Target, the flagellar assembly factor FliW from Paenibacillaceae: MKVDTIAWGSFEITEDQITVFEQGLPGFETLRKFTIIPINDELPFLIMQSLEQREISFLVAEPFLFYPDYEWDLPEAVQQELQIKGESDVAVFAIITTSHEAAASTINLLAPIVLNRSGRLGKQHILHDSQYTSRHPLLRLSAEPGLAE

Starting design, a 71-residue minibinder: HPMTLKEFEERFERVFKEMKEKGVSEAGLEFAELLYEYLRQLAKAGKKSRKRMSEMYVSLLEKLEEVIAKQ

Modelled complex:
């Protein structure tokens, strides 16, 4: 089937690439079917596209690639909701908010997208009472070359 | 021979102008600029070989050219 994205055109997907968000997303509670598609094999970015509303498209990435110390406990209730049976089932993405100034783009560490890969179920989980925010700087790679060694 | 950062910047500027001329959405333009800035910062951090960076530059440029062709 074809999926149109407002940002970067259309993609071909199969049914096994559809993830169901049974409660939708905060602010988009009626949108339940999404696909999460890598931009390509070389870049660590993906498009999270609604199958129900063409205009609803998010750029996402694995937050651990940008914030290696990012960690939190997944509540048992959420594990049961997503039918998670082990750590290998779990995938985590975070929504990126782009900006006219690319270096000002942010990543939402407060509300990760949590998936059961095998069950194709997902939830945007809000980390209440955490120190994370919805607007962490995304691009931190080049500012201090000496620290990178 | 591997594409240099300067060559990448020059080619991206031309591709990005064509994306605008072809009517790529504001969201699509912002995604492209973010991926571009990510690669620039990754190159300046020096953690990847020049060959590896060149592969990533080419991969982004090819994807953006696909986007243009589908407009």
């Amino acid at each position: 089937m074809k999926v149109d994205t407002i940002a970067w055109g259309s993609f071909e997907i199969t049914e096994d690439q559809i993830t169901v968000f049974e409660q939708g997303l905060p602010g988009f509670e009626t949108l339940r079917k999404f696909t999460i598609i890598p931009i390509n094999d070389e870049l660590p970015f993906l498009i999270m596209q609604s199958l129900e509303q063409r205009e609803i498209s998010f750029l996402v990435a694995e937050p651990f690639l940008f914030y290696p110390d990012y960690e939190w406990d997944l509540p048992e209730a959420v594990q049961q909701e997503l039918q998670i049976k082990g750590e290998s089932d779990v995938a985590v993405f975070a929504i990126i908010t782009t900006s006219h100034e690319a270096a000002a783009s942010t990543i939402n560490l407060l509300a990760p997208i949590v998936l059961n890969r095998s069950g194709r179920l997902g939830k945007q989980h809000i980390l209440h009472d955490s120190q994370y925010t919805s607007r962490h700087p995304l691009l931190r790679l080049s500012a201090e070359p000496g620290l990178a060694e | 021979h591997p594409m240099t950062l300067k060559e990448f910047e020059e080619r991206f500027e031309r591709v990005f102008k064509e994306m605008k001329e072809k009517g790529v959405s504001e969201a699509g333009l912002e995604f492209a600029e973010l991926l571009y800035e990510y690669l620039r910062q990754l190159a300046k951090a020096g953690k990847k070989s020049r060959k590896r960076m060149s592969e990533m530059y080419v991969s982004l440029l090819e994807k953006l050219e696909e986007v243009i062709a589908k407009q």

The site on FliW combines a hydrophobic surface, including Phe45, Ile47 and Leu59 on strands, with surrounding loops. These loops contribute Ile6 to Trp8, Ile39 to Pro44, Thr98 to His100, and a C-terminal stretch from Leu138 onward. The binder meets the site mainly through its second and third helices.

All structures and outcomes described here are computed predictions, and no binding has been measured. Each candidate makes one substitution in the running best, initially the starting design, and replaces it only if predicted to bind better.

## Candidate 1: K47E

K47E reverses a charge in the binder loop between helices 2 and 3, where Lys47 only grazes target Ala148. According to the prediction, the variant binds no differently from the running best.

Glu47 finds no lasting partner, and binder Leu35 loses contact with target Leu43. The loop position is probably too peripheral for its charge to matter, and Lys47 stays.

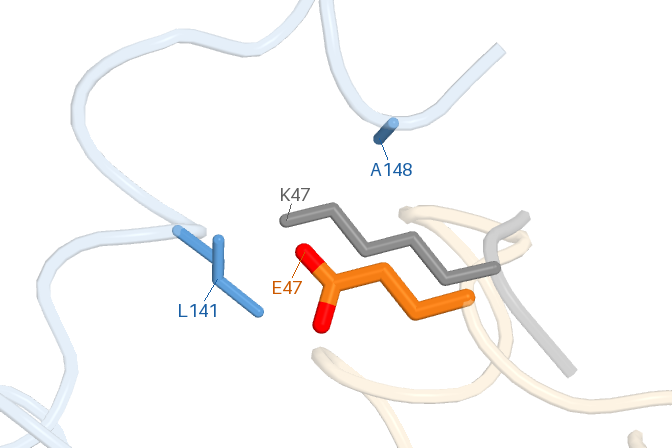
K47E near target Leu141 and Ala148, with the old side chain in gray, the new one in orange and target residues in blue. Only one of the repeated predictions is pictured each time, with dashes for its possible hydrogen bonds; some don't hold up in repeat predictions, and the text doesn't count them.

## Candidate 2: E30Q

E30Q neutralizes binder Glu30 in helix 2, which hydrogen-bonds to target Thr98 and rests against Thr98 and Ser99. The substitution is predicted to leave binding as it is.

Gln30 preserves these contacts and adds a hydrogen bond to target His100. An extra polar contact may bring little where water can serve equally well as a partner. The substitution is not kept.

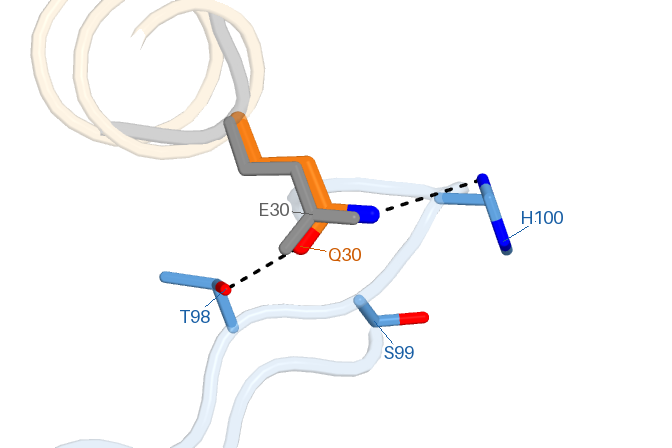
E30Q with target Thr98, Ser99 and His100.

## Candidate 3: E26N

E26N puts a shorter, neutral side chain at the start of binder helix 2, where Glu26 hydrogen-bonds to target His100. Set against the running best, the variant is indistinguishable in computed binding.

Asn26 makes no persistent contact, and binder Leu35 parts from target Leu43. The bond to His100 therefore appears dispensable, but with nothing gained, Glu26 remains.

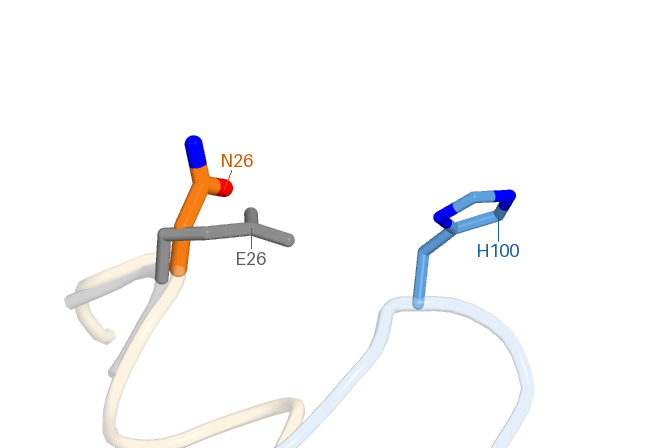
E26N beside target His100.

## Candidate 4: E30R

E30R reverses the charge of binder Glu30, the helix 2 residue lying against target Thr98 and Ser99. The binder bearing E30R performs like the running best in the prediction.

Arg30 still touches both residues but lacks the hydrogen bond to Thr98, and binder Gln41 loses contact with target Leu139. Acidic, neutral and basic side chains fare alike here, suggesting that neither charge nor this bond is decisive. The starting design stands.

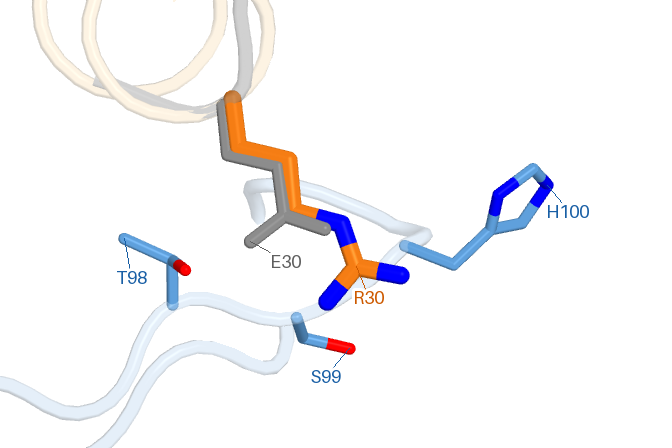
E30R with target Thr98, Ser99 and His100.

## Candidate 5: A27L

A27L enlarges binder Ala27, near the start of helix 2, which makes only glancing contact with target Ala7. The variant is predicted to bind more tightly than the running best.

Leu27 settles against Ala7, although binder Leu35 loses its contact with target Leu43. The longer nonpolar side chain probably covers a part of the target's N-terminal loop that a methyl group can hardly reach. A27L is carried forward.

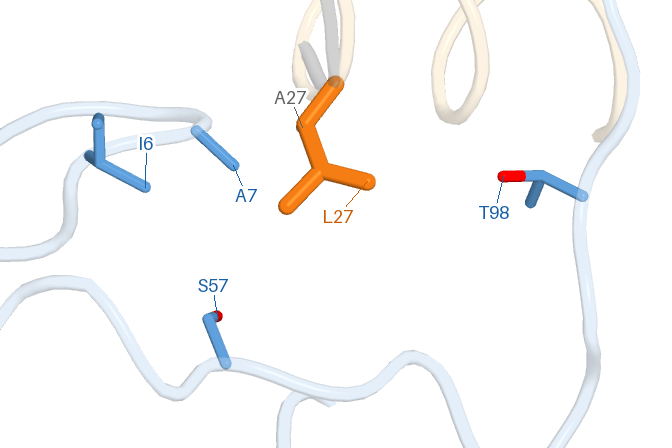
A27L among target Ile6, Ala7, Ser57 and Thr98.

## Candidate 6: R52N

R52N replaces binder Arg52 in helix 3, which forms a salt bridge with target Glu42. According to the prediction, the variant binds just as well as the running best.

Asn52 has no stable contact with the target. The salt bridge seems to contribute little, as is common when an ion pair must compete with water. Arg52 is retained.

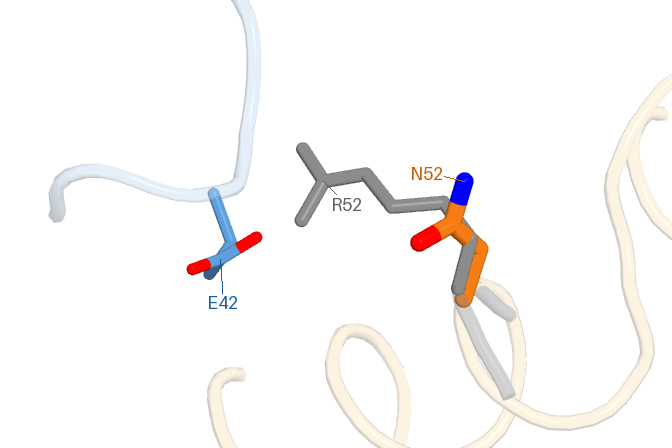
R52N beside target Glu42.

## Candidate 7: G28K

G28K adds a long, charged side chain in helix 2, where the backbone of binder Gly28 hydrogen-bonds to target Trp8. The substitution greatly weakens predicted binding.

Lys28 touches target Ala7, but the bond to Trp8 disappears, as does that from binder Ser25 to the target's Ile6 backbone. Contacts shift farther away too: binder Leu34 and Gln41 lose target Ser105 and Leu139, respectively, while binder Glu30, Leu35 and Met56 gain packing contacts. Glycine probably lets the helix approach the target loop more closely than lysine allows. Gly28 stays.

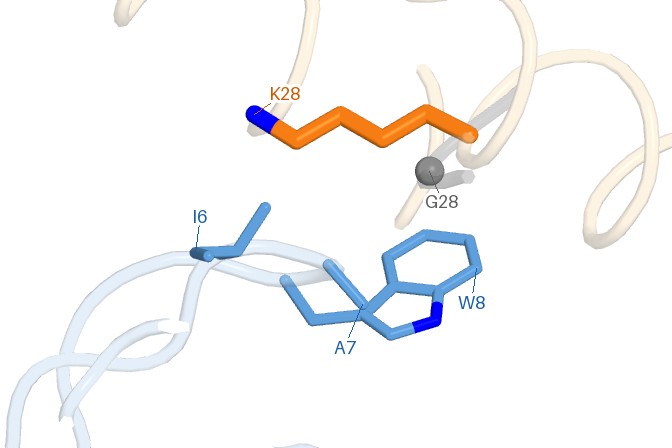
G28K with target Ile6, Ala7 and Trp8.

## Candidate 8: L64R

L64R introduces a charge in helix 3, where binder Leu64 lies against target Trp8. Compared with the running best, the variant's predicted binding is far inferior.

The prediction cannot place this binder reliably on the target, so no new contacts can be described. Arginine may disrupt the nonpolar surroundings of Trp8, the packing between the binder's own helices, or both. The substitution is discarded.

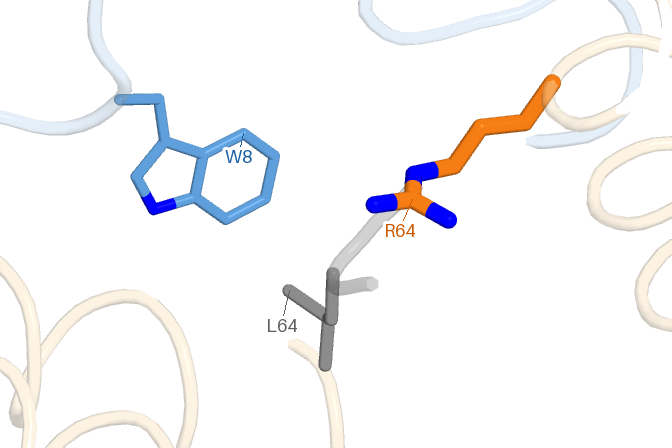
L64R near target Trp8, with the variant superimposed on the earlier design's pose.

## Candidate 9: E26L

E26L makes a helix 2 position hydrophobic. In the running best, binder Glu26 both touches and hydrogen-bonds to target His100. The binder bearing E26L is predicted to perform like the running best.

Leu26 does not engage the target consistently. Binder Glu30 also loses the hydrogen bond to His100 that it makes in the running best, and binder Gln41 separates from target Leu139. Polar contacts with His100 again look optional, and the substitution is not adopted.

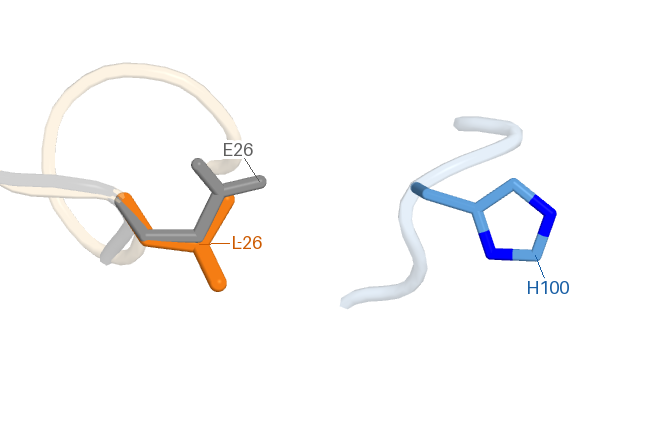
E26L beside target His100.

## Candidate 10: L34Y

L34Y places an aromatic ring in the middle of helix 2, where binder Leu34 contacts target Leu59, Ser105, Leu138 and Leu139. The modelled complex is about as tight as that of the running best.

Tyr34 keeps these partners and also reaches target Phe45, while binder Glu30 loses its packing against target Thr98 and its bond to His100. There appears to be room for a ring, though gains and losses may cancel. Leu34 remains.

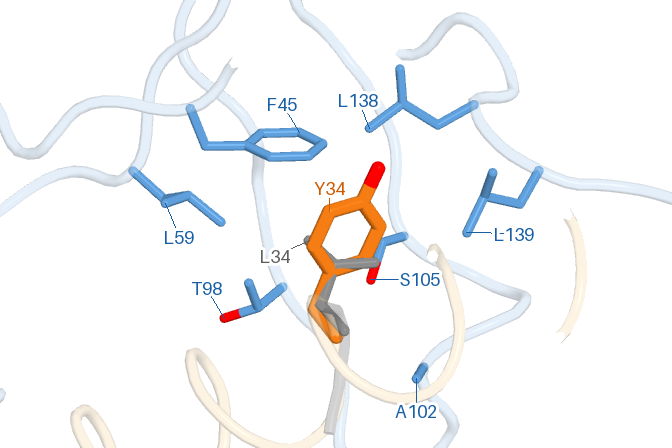
L34Y among target Phe45, Leu59, Ser105, Leu138, Leu139 and neighboring residues.

## Candidate 11: E26H

E26H substitutes histidine for binder Glu26, the helix 2 partner of target His100. According to the prediction, the variant binds no differently from the running best.

His26 forms no durable contact, and the bond from binder Glu30 to His100 is lost. With asparagine, leucine and histidine all matching glutamate, this position seems to add little to the interface. The running best is unchanged.

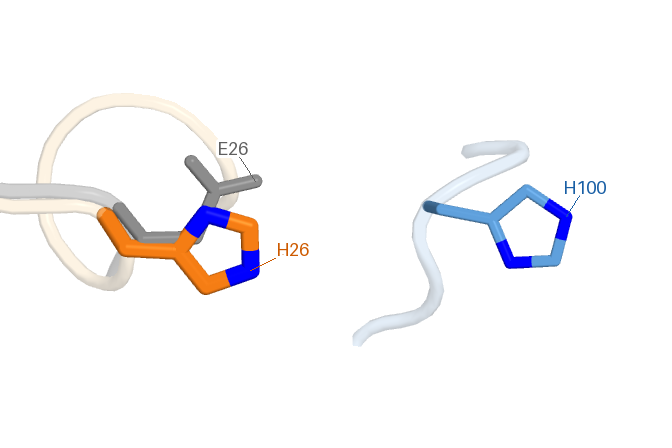
E26H beside target His100.

## Candidate 12: E37R

E37R reverses the charge of binder Glu37 in helix 2, which sits against target Ala102 and Leu139. The substitution is predicted to weaken binding.

Arg37 retains both contacts and adds target Ala103, but binder Gln41, one turn along the helix, loses target Leu139 and Leu141. The longer, positive side chain may unsettle its neighbor's fit against the target's C-terminal stretch. Glu37 is kept.

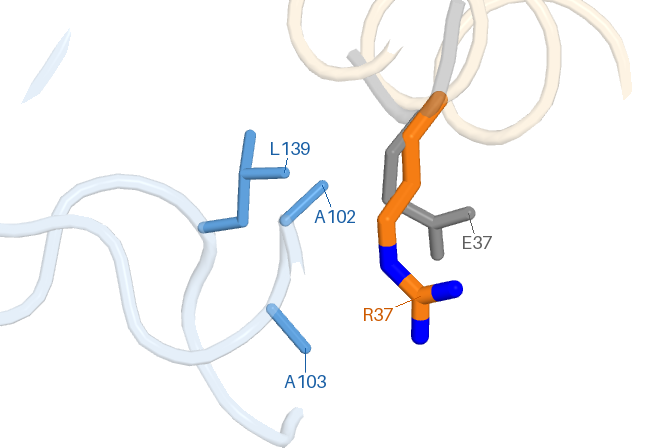
E37R with target Ala102, Ala103 and Leu139.

## Candidate 13: K63Y

K63Y exchanges a flexible side chain for a ring in helix 3, where binder Lys63 lies along target Trp8 and Phe11. Set against the running best, the variant is inferior in computed binding.

Tyr63 contacts target Trp8 and Ile39 but not Phe11, and the backbone hydrogen bond between binder Gly28 and Trp8 is lost. A plausible explanation is that the rigid ring nudges Trp8 out of its preferred position. Lys63 stays.

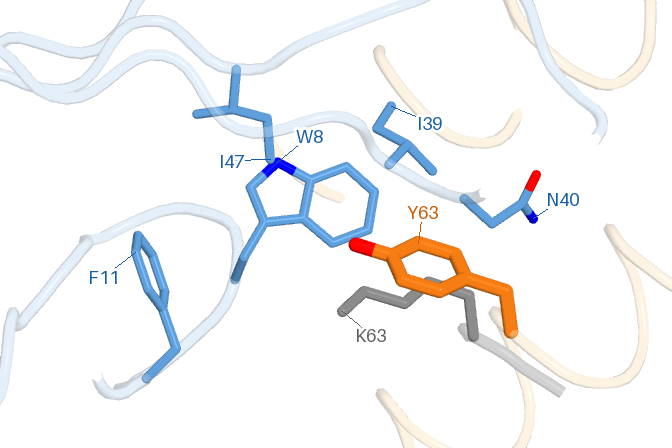
K63Y among target Trp8, Phe11, Ile39, Asn40 and Ile47.

## Candidate 14: L42I

L42I moves the side-chain branch of binder Leu42, which lies late in helix 2 and just brushes target Leu141. The binder bearing L42I matches the running best in the prediction.

Ile42 rests against target Ala148 instead, and binder Glu30 loses its bond to target His100. Trading one marginal nonpolar contact for another probably changes little, and the substitution is not carried forward.

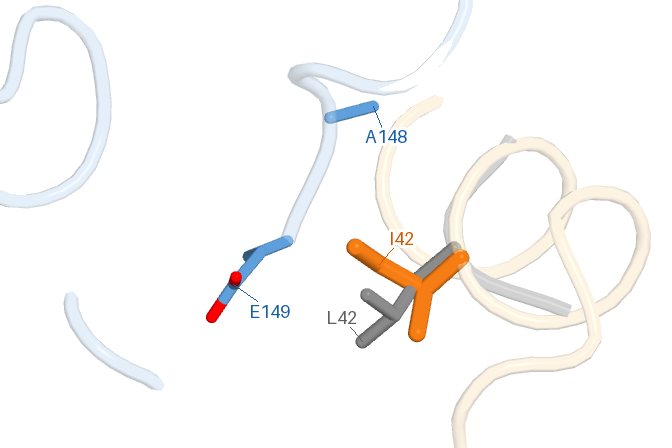
L42I near target Ala148 and Glu149.

## Candidate 15: F31W

F31W enlarges the ring of binder Phe31 in helix 2, which is surrounded by target Ala7, Trp8, Phe58, Leu59 and Thr98. The variant is predicted to form a tighter complex than the running best.

Trp31 keeps all these partners and extends to target Ile47 and Ser57. Nearby, target Ile39 exchanges binder Leu35 for binder Lys63, which leaves target Phe11. The larger indole probably fills the pocket over the target's strands more completely. F31W joins A27L in the running best.

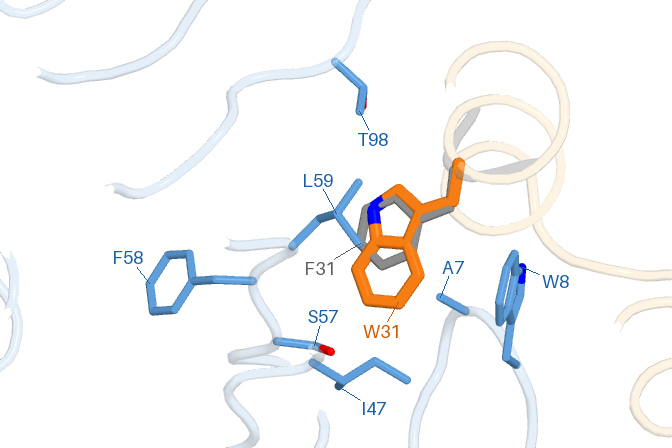
F31W among target Ala7, Trp8, Ile47, Ser57, Phe58, Leu59 and Thr98.

## Candidate 16: L39F

L39F adds bulk in helix 2, where binder Leu39 contacts target Leu43. According to the prediction, the variant binds worse than the running best.

Phe39 still touches Leu43, but binder Met56 and Leu60 in helix 3 no longer do. The ring may crowd these residues away from a target side chain that both helices otherwise share. Leu39 is retained.

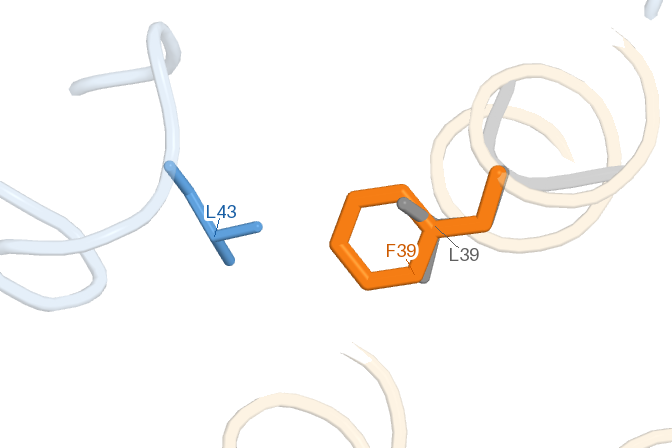
L39F beside target Leu43.

## Candidate 17: W31E

W31E puts an acidic side chain in place of binder Trp31, which reaches from helix 2 to target Ala7, Trp8, Ile47, Ser57, Phe58, Leu59 and Thr98. The substitution sharply weakens predicted binding.

No dependable bound arrangement emerges, leaving the contacts of Glu31 unknown. Glutamate would presumably leave much of the pocket empty and bury a charge among largely nonpolar groups, consistent with the preference for tryptophan over phenylalanine. Trp31 stays.

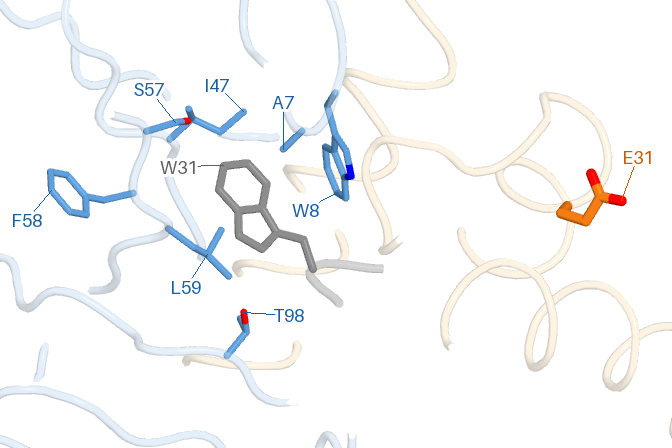
W31E superimposed on the earlier design's pose, with target Ala7, Trp8, Ile47, Ser57, Phe58, Leu59 and Thr98.

## Candidate 18: K48E

K48E reverses the charge of binder Lys48, a residue in the loop between helices 2 and 3 with no sustained target contact. Compared with the running best, the variant's predicted binding is indistinguishable.

Glu48 is likewise unengaged, which probably explains the lack of effect. The substitution is not kept.

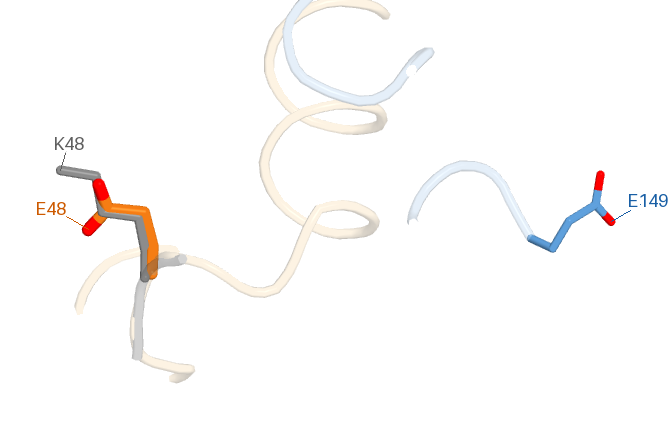
K48E near target Glu149.

## The final design and what the target favors

The best design overall carries A27L+F31W and is predicted to bind far better than the starting design, with a confidently modelled interface.

Final sequence: HPMTLKEFEERFERVFKEMKEKGVSELGLEWAELLYEYLRQLAKAGKKSRKRMSEMYVSLLEKLEEVIAKQ

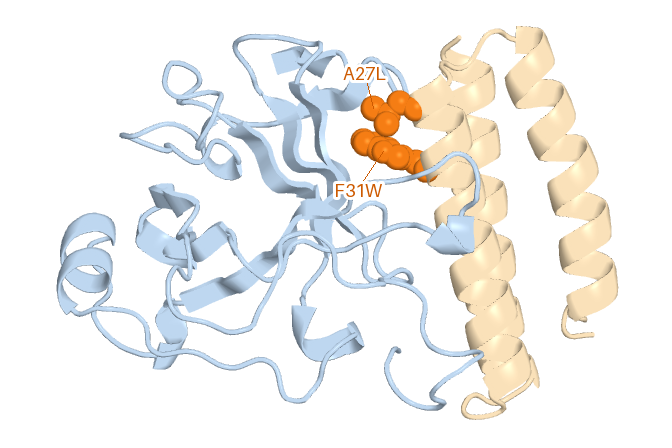
The final complex, with the target in pale blue, the binder in pale orange and the A27L+F31W side chains as orange spheres.

The predictions favor close nonpolar packing around target Ala7, Trp8 and the adjoining strands. Binder position 31 does best with a large aromatic side chain, tryptophan among those tried, and position 27 benefits from a leucine that reaches Ala7. Target Trp8 appears to be an anchor, best accommodated by binder Gly28 with its backbone hydrogen bond, flexible Lys63 and hydrophobic Leu64. Elsewhere on the binder, leucine at position 39 lets both helices meet target Leu43, and glutamate is preferred to arginine at position 37.

The changes most to be avoided put charged side chains at binder positions 28, 31 or 64. Added bulk seems useful only where there is space: a new ring is tolerated at position 34 but disfavored at 39 and 63, where neighboring contacts are lost. The substitutions tried at binder positions 26, 30, 42, 47, 48 and 52 make little predicted difference, even when hydrogen bonds or a salt bridge disappear. The predictions thus favor filling the hydrophobic pocket while preserving the fit around target Trp8 and Leu43.